Designing a minibinder against RuvA

The site on RuvA, a subunit of the Holliday junction branch migration complex, posed a problem of mixed chemistry. Its largely helical surface interspersed aromatic and aliphatic side chains with glutamates and arginines, so a binder had to cover nonpolar patches while accommodating the charges beside them.

Target sequence: MIASLNGKIALLGADWAVIDVAGVGYKVFLTSAALSQIQNAKEVRLFTHLQVREDALTLFGFTTFEDLSIFETMLGVTGIGAKLALSLLSAFKAEELAAIIATGNEAMLCTVSGIGKKTASRIILELKDKVSRAWAAVPQSLAGTQDAEVLSALAALGYTQAEAARAVVGLPRDTTLSVEEKIRLALAGLGTA

The starting binder had 63 residues, arranged as two helices joined by a loop: SEEKSKEIRSIISELQFVNFLTSEIRRIARESGGASEEEVEEVEEYLRRIRERLVERLFRALQ

Backbone model:
Amino acid sequence: MIASLNGKIALLGADWAVIDVAGVGYKVFLTSAALSQIQNAKEVRLFTHLQVREDALTLFGFTTFEDLSIFETMLGVTGIGAKLALSLLSAFKAEELAAIIATGNEAMLCTVSGIGKKTASRIILELKDKVSRAWAAVPQSLAGTQDAEVLSALAALGYTQAEAARAVVGLPRDTTLSVEEKIRLALAGLGTA
Amino acid sequence: SEEKSKEIRSIISELQFVNFLTSEIRRIARESGGASEEEVEEVEEYLRRIRERLVERLFRALQ
């Protein structure tokens, strides 16, 4: 594992740099933003990810821990490889990615070189699936119901499963309420509305 | 209203994504080993500020 590199910039390419560390030149793939940031520096410290494949060892580098963290999070999503993750980071910050995924904004993803409509659709689907699986506050028996949506909303706000369950149990049994009305009532029951 | 409900669902989806990123930060810090505690805390603070804005938007939409 190579966690970081601290060295001199020996050479710059279109999407990579060679970092000289005590006479060893490490080729490291970078975002366009990182390349712009380091292009006039003599020395640089990069957070790194070492990708190990049967036929290659590849280094990816980041000027901030934020960017490394987003990169590794994206790699954990089925169908998002290192080159695609790097492209996403070149285009979007975390808040922008959240909005793109939440609204299903394929067009915005398609602005990234190498991402077509099919790839954009897949990215949105797989990220939503990954996020949904990580957020396992909703019992499978309630999936797709308004109660499930209310539970998901309360979980997203940081309420415990016990708190969310109590709030949903306290909702009126009348089914004419919208999801937003149920969320308002649940929050009022928790003393936060 | 359908427009209000769509807005609320979108904000909740954004919150879920930010919460997911936040939950990943400490795991990645341990596995990477290249970041100081201060550098990890900077990312946590960044995500927390985003989350706070989303929570504020949600409560306004619920009014």

All structures and changes in binding described here came from computation, not experiment. Each design was made from, and compared with, the best one up to that point, called the parent.

Design 1. Leu15→Tyr and Leu62→Trp together probably left the binder holding RuvA far less tightly, by prediction. In the parent, Leu15 on the first helix only grazed the target's Ala156 and Leu157, while Leu62 on the second lay against Ile183 and hydrogen-bonded through its backbone to Arg184. The variant had no reliable bound arrangement. Either aromatic ring may have been too bulky, and neither was kept.

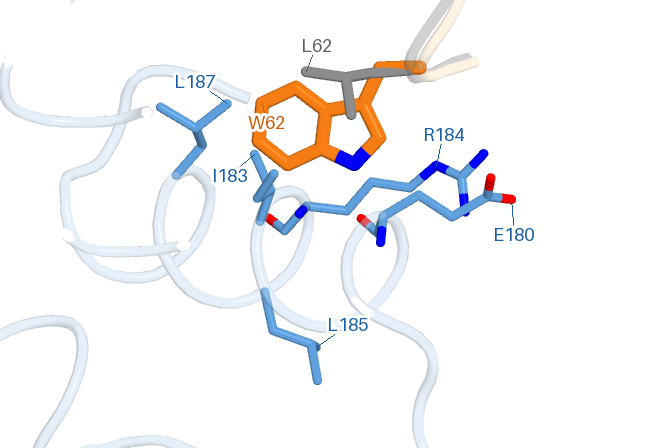
Leu62→Trp laid onto the parent's pose near target Ile183, Arg184 and Leu187, with the old side chain gray, the new one orange and target residues blue. These views use one predicted model apiece and draw its polar contacts as dashes; the discussion ignores those that don't recur across predictions.

Design 2. The Ser5→Arg variant gave about the same predicted affinity. Ser5, early in the first helix, had hydrogen-bonded to the target's Glu180. Arginine instead formed a salt bridge with Glu149 and rested against Val179. One polar interaction had apparently been traded for another of similar worth, and the parent stayed.

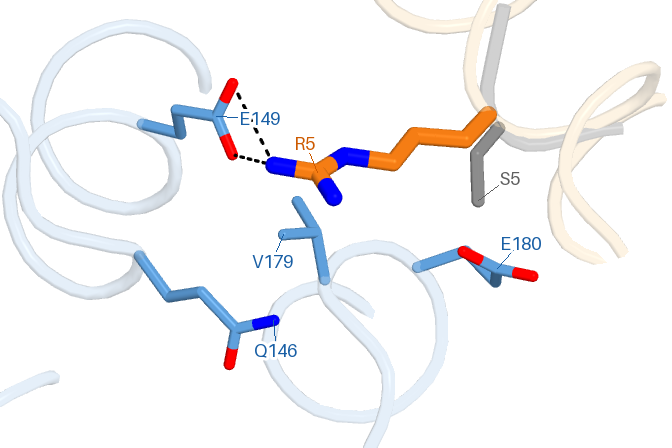
Ser5→Arg with target Glu149, Val179 and Glu180.

Design 3. Glu14→Ala, Phe20→Lys and Arg53→Glu seemed to diminish predicted affinity greatly. Binder Glu14 had lain across the target's Ala98, Ala99 and Ala102, Phe20 had packed against Thr73, Lys130, Val131 and Ala134, and Arg53 had paired with Glu95. No dependable complex emerged, and the set was dropped. Lost packing, a lysine near Lys130 and an acid facing Glu95 were all plausible causes that could not be separated.

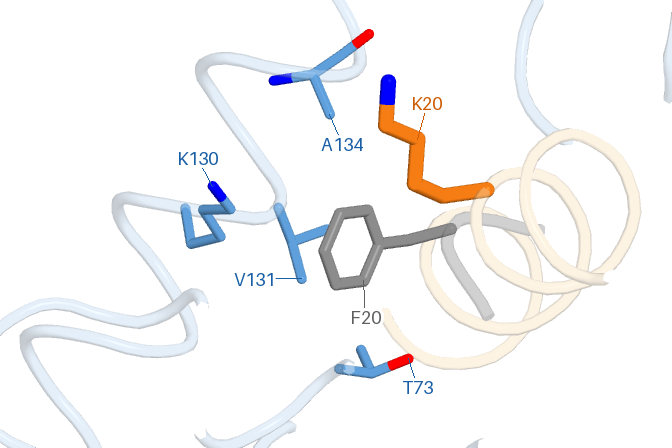
Phe20→Lys laid onto the parent's pose beside target Thr73, Lys130, Val131 and Ala134.

Design 4. When Tyr46→Leu was introduced, the modelled complex was weaker. Both side chains, on the second helix, touched the target's Glu66. Elsewhere, binder Gln16 gained contact with Trp135 and binder Glu14 lost Ala102. A shorter, wholly nonpolar side chain may have been a poorer neighbor for a carboxylate, so the parent kept its tyrosine.

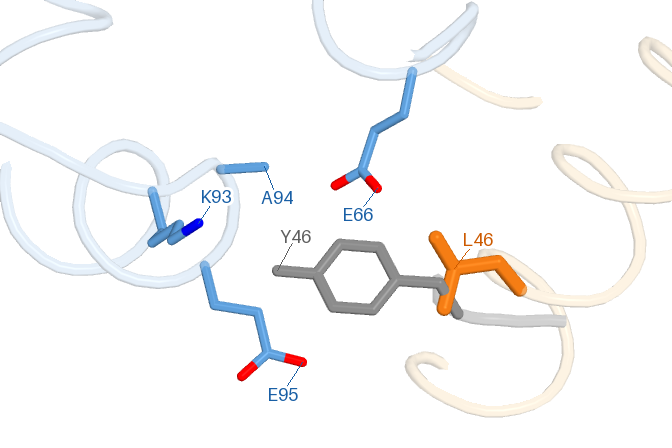
Tyr46→Leu with target Glu66, Ala94 and Glu95.

Design 5. Glu14→Ala, Glu39→Asp and Ala61→Ser probably left binding much looser, as computed. In the parent, Glu14 covered the target's alanine patch, Glu39 on the second helix paired with Arg45 and leaned on Phe47, and Ala61 made no consistent contact. The variant could not be placed with confidence and was discarded. It shared Glu14→Ala with design 3, which raised a suspicion about that truncation without isolating it.

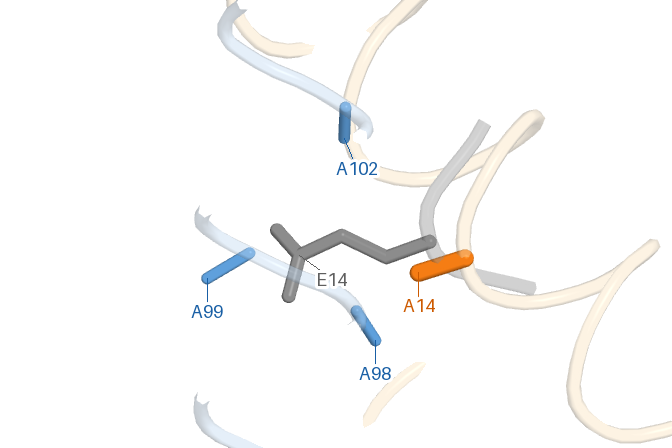
Glu14→Ala laid onto the parent's pose over target Ala98, Ala99 and Ala102.

Design 6. The variant carrying Lys4→Ala, Leu15→Gly and Leu62→Asp showed a large loss of predicted affinity. Binder Lys4 had touched the target's Glu180, Leu15 had skimmed Ala156 and Leu157, and Leu62 had packed against Ile183. No convincing pose remained. Glycine could have destabilized the first helix, aspartate would poorly suit an isoleucine neighbor, and alanine removed a positive charge near Glu180. None was retained.

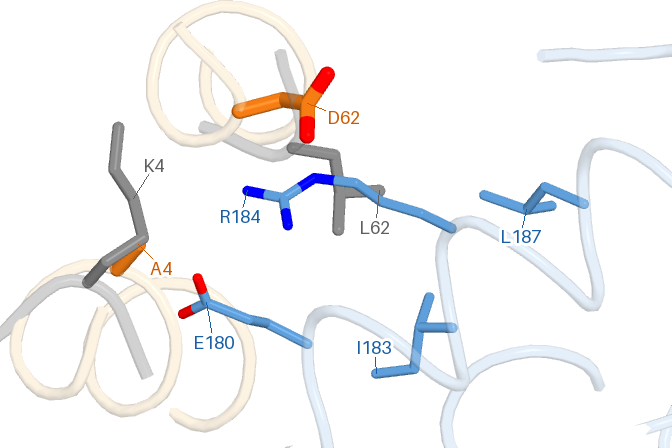
Leu62→Asp and Lys4→Ala laid onto the parent's pose near target Glu180, Ile183 and Arg184.

Design 7. Ile25→Val seemed to enhance predicted affinity. This first-helix position made only glancing contact with the target's Phe65 and Ser69, both before and after, so the contacts did not explain the gain. Removing a methyl group may have let the neighboring residues settle more comfortably. This design became the parent.

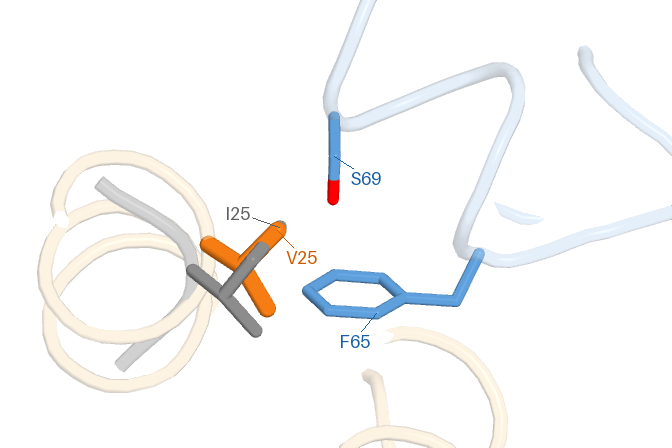
Ile25→Val beside target Phe65 and Ser69.

Design 8. When Phe59→Tyr was introduced, the computed complex was essentially no different in strength. Near the end of the second helix, tyrosine packed against the target's Leu187, which phenylalanine had only brushed in this parent. Binder Asn19, however, lost its packing against Trp135. The two changes may have offset each other, and Phe59 stayed.

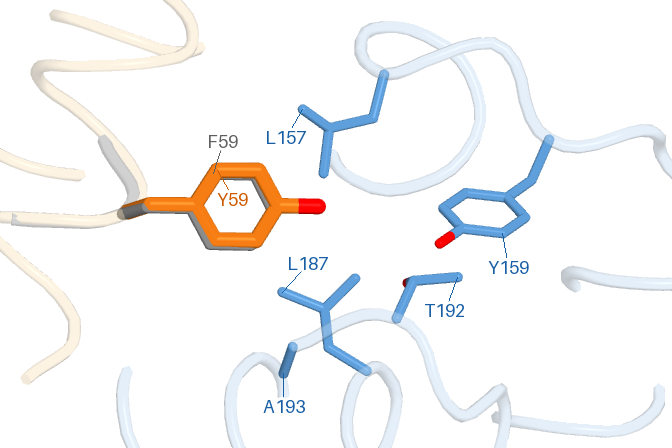
Phe59→Tyr with target Leu157, Tyr159 and Leu187.

Design 9. Ser5→Arg, now on the Val25 parent, probably left the binder holding on about as tightly, by prediction. Serine's hydrogen bond to the target's Glu180 gave way to simple contact with the same residue, and the salt bridge of design 2 did not reappear. Arginine seemed to have no fixed partner on this acidic patch and was again left out.

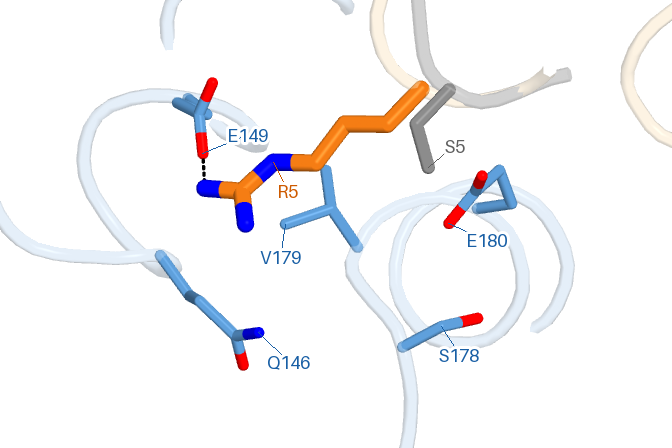
Ser5→Arg with target Glu149, Ser178 and Glu180.

Design 10. The Glu14→Val, Gly34→Val and Ile50→Arg variant suffered a large predicted loss of affinity. Binder Glu14 had rested on the target's Ala98 and Ala99, Gly34 in the loop had made a backbone hydrogen bond to Arg45, and Ile50 had packed against Glu95. The variant yielded no trustworthy pose and was set aside. Glycine permits turns that branched valine resists, so loop strain was one possibility, but either helical substitution could also have contributed.

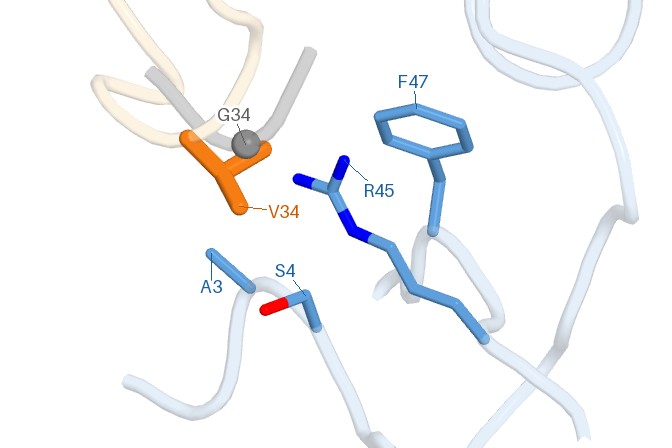
Gly34→Val near target Ala3, Arg45 and Phe47.

Design 11. Ser1→Ala, Phe17→Tyr and Ala35→Leu appeared to diminish predicted affinity sharply. Binder Ser1 had hardly reached the target's Glu180, but Phe17 had nestled among Leu97, Ala98 and Val131, and Ala35 in the loop had sat against Phe65. No bound arrangement could be assigned, and the parent stayed. A hydroxyl in a nonpolar pocket or a crowded loop could account for this, though neither was tested alone.

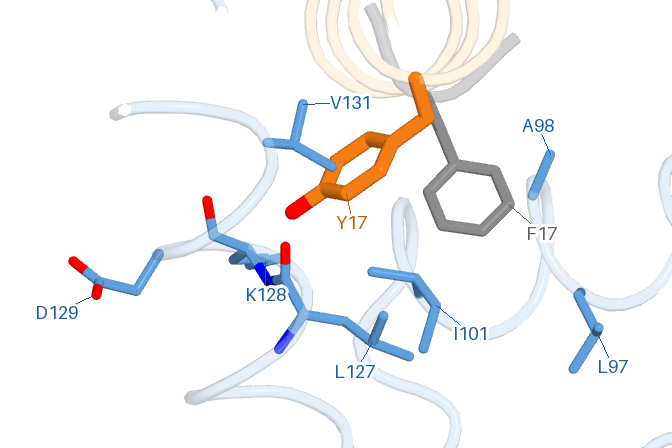
Phe17→Tyr laid onto the parent's pose among target Leu97, Ala98, Ile101, Leu127 and Val131.

Design 12. When Tyr46→Arg and Leu47→His were introduced, the predicted complex was tighter. Arg46 formed a salt bridge with the target's Glu66, which tyrosine had merely touched, and His47 hydrogen-bonded to it, whereas leucine had only grazed Ala94. Elsewhere, binder Phe17 added contacts with Ile101 and Leu127, and Glu24 hydrogen-bonded to Thr73. Binder Leu21 lost Thr73, and Arg51 lost its bonds to the backbone of Ala156 and Leu157. Read with design 4, this suggested that Glu66 favored polar partners, although the credit could not be divided. Both substitutions were carried forward.

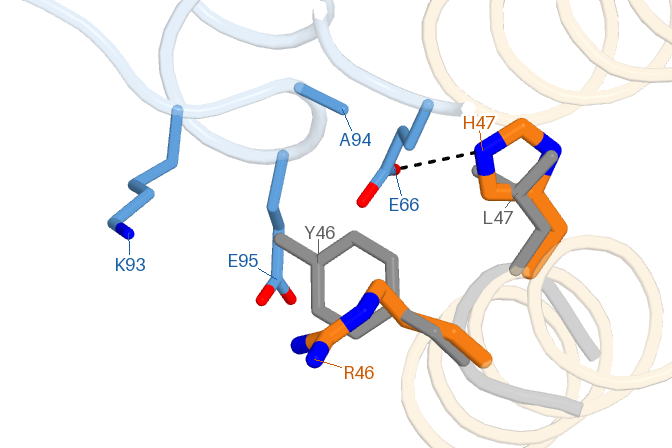
Tyr46→Arg and Leu47→His with target Glu66, Ala94 and Glu95.

Design 13. Glu39→Met probably left the binder less tightly attached, according to the prediction. Methionine still lay against the target's Phe47 but could not form the salt bridge with Arg45. The binder also lost the bond from Glu24 to Thr73 and the packing of Ala35 on Phe47 and Val40 on Phe65. The charge pair had likely helped anchor the loop end of the binder, and methionine was not kept.

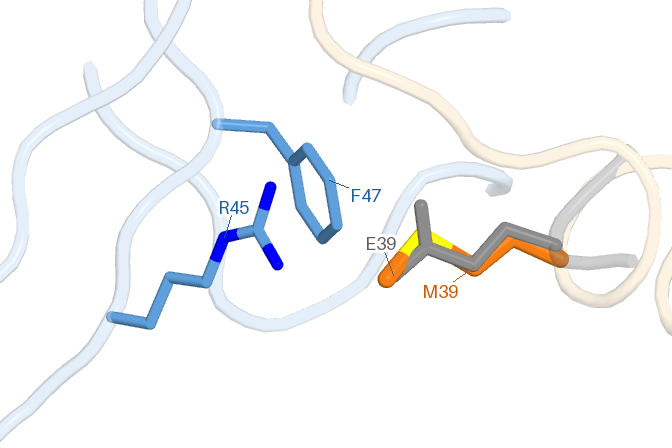
Glu39→Met beside target Arg45 and Phe47.

Design 14. The Gln16→His and Val40→Leu variant roughly matched the parent in predicted affinity. On the first helix, Gln16 had made only fleeting contacts, whereas histidine packed against the target's Trp135, Ala155 and Ala156 and hydrogen-bonded to the side chain and backbone of Ser152. On the second, Leu40 lost valine's contact with Phe65, and nearby binder Ala35 lost Phe47. A gain at one site may have cancelled a loss at the other. Neither substitution was adopted.

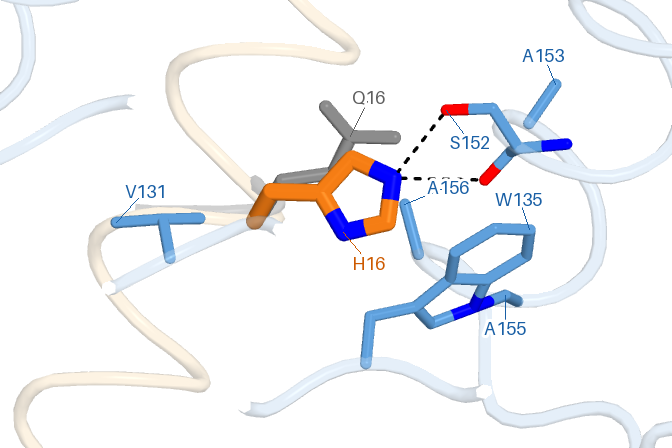
Gln16→His with target Trp135, Ser152, Ala155 and Ala156.

Design 15. Glu14→Met seemed to leave predicted affinity intact. Glutamate had touched the target's Ala99 and Ala102 in this parent, and methionine touched Ala98 and Ala99. The charge thus looked dispensable, and a long side chain lying across the alanines may have been what mattered. That fitted the designs containing alanine or valine here, though they carried other substitutions too. Glu14 remained.

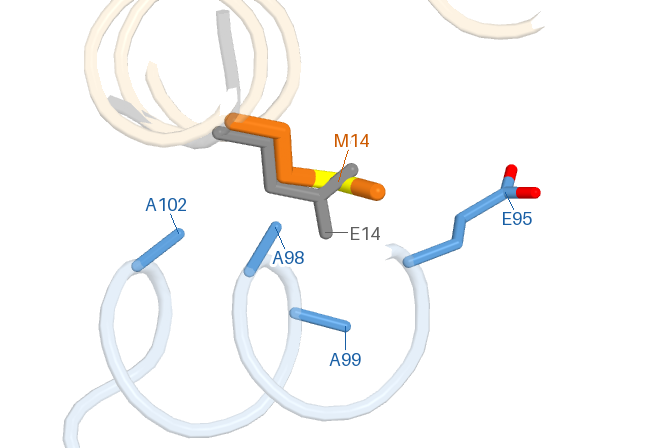
Glu14→Met over target Ala98, Ala99 and Ala102.

Design 16. When Ser13→Gly, Ser32→His and Glu39→Asp were introduced, the modelled complex was tighter. At the end of the first helix, Ser32 had scarcely reached the target's Ala3, but histidine hydrogen-bonded to the backbone of Ala3 and Thr48 and packed against Ala3 and Leu68. Asp39 preserved the salt bridge with Arg45 and the contact with Phe47, so aspartate alone was unlikely to explain design 5. Gly13 largely withdrew from Ala102, binder Glu14 lost that residue too, and Ala35 lost Phe47. His32 was the likeliest source of the gain, though it was never isolated. All three were kept.

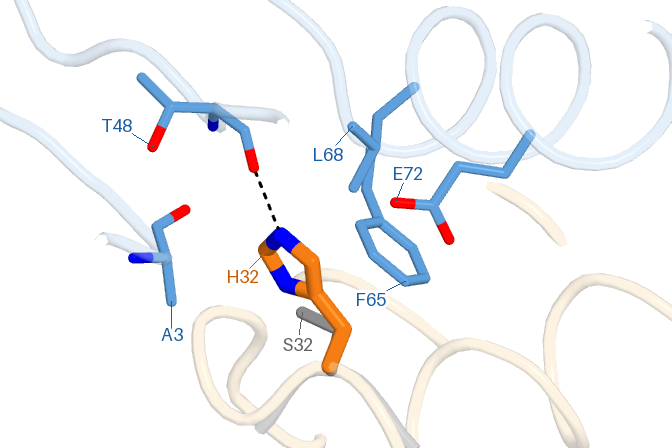
Ser32→His with target Ala3, Thr48, Phe65 and Leu68.

Design 16 was the best overall, with a confidently modelled interface and far better predicted binding than the start. It carried Ser13→Gly, Ile25→Val, Ser32→His, Glu39→Asp, Tyr46→Arg and Leu47→His.

Final sequence: SEEKSKEIRSIIGELQFVNFLTSEVRRIAREHGGASEEDVEEVEERHRRIRERLVERLFRALQ

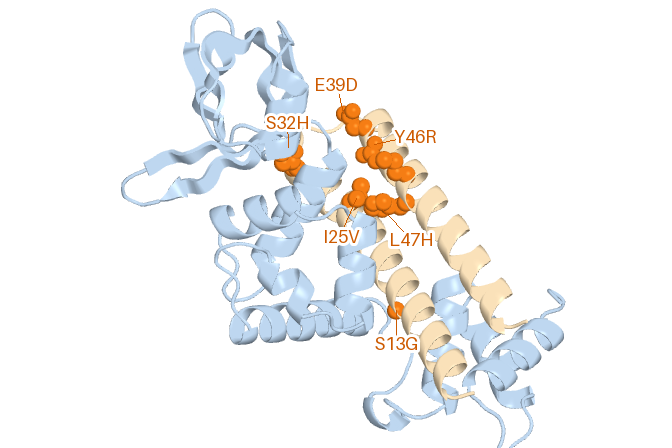
The final complex, with the target pale blue, the binder pale orange and side chains that differ from the start shown as orange spheres.

The predictions favored a binder that combined nonpolar packing with well-placed polar partners. Binder Phe17 filled the pocket formed by the target's Leu97, Ala98, Ile101, Leu127 and Val131, and Phe20 covered Thr73, Lys130 and Val131. Small or aliphatic residues at binder positions 25, 28, 29, 35, 40 and 43 surrounded the target's Phe65, with valine preferred to isoleucine at 25. Binder Val55 and Leu58 covered Leu157, and Leu62 met Ile183. Position 14 accepted a long side chain, charged or neutral.

On the polar side, the predictions favored an acid at binder position 39 for the target's Arg45, and Arg46 with His47 for Glu66. The best design also placed His32 against the target's backbone and kept Arg53 paired with Glu95. Arginine at 5 and tyrosine at 59 offered no predicted advantage. The clearest things to avoid were nonpolar replacements facing the target's charges, namely leucine at 46 and methionine at 39. Shortening position 14, enlarging loop residues 34 and 35, and replacing Leu15, Phe17, Phe20, Ile50, Arg53 or Leu62 also warranted caution, although the evidence against them came only from combined substitutions.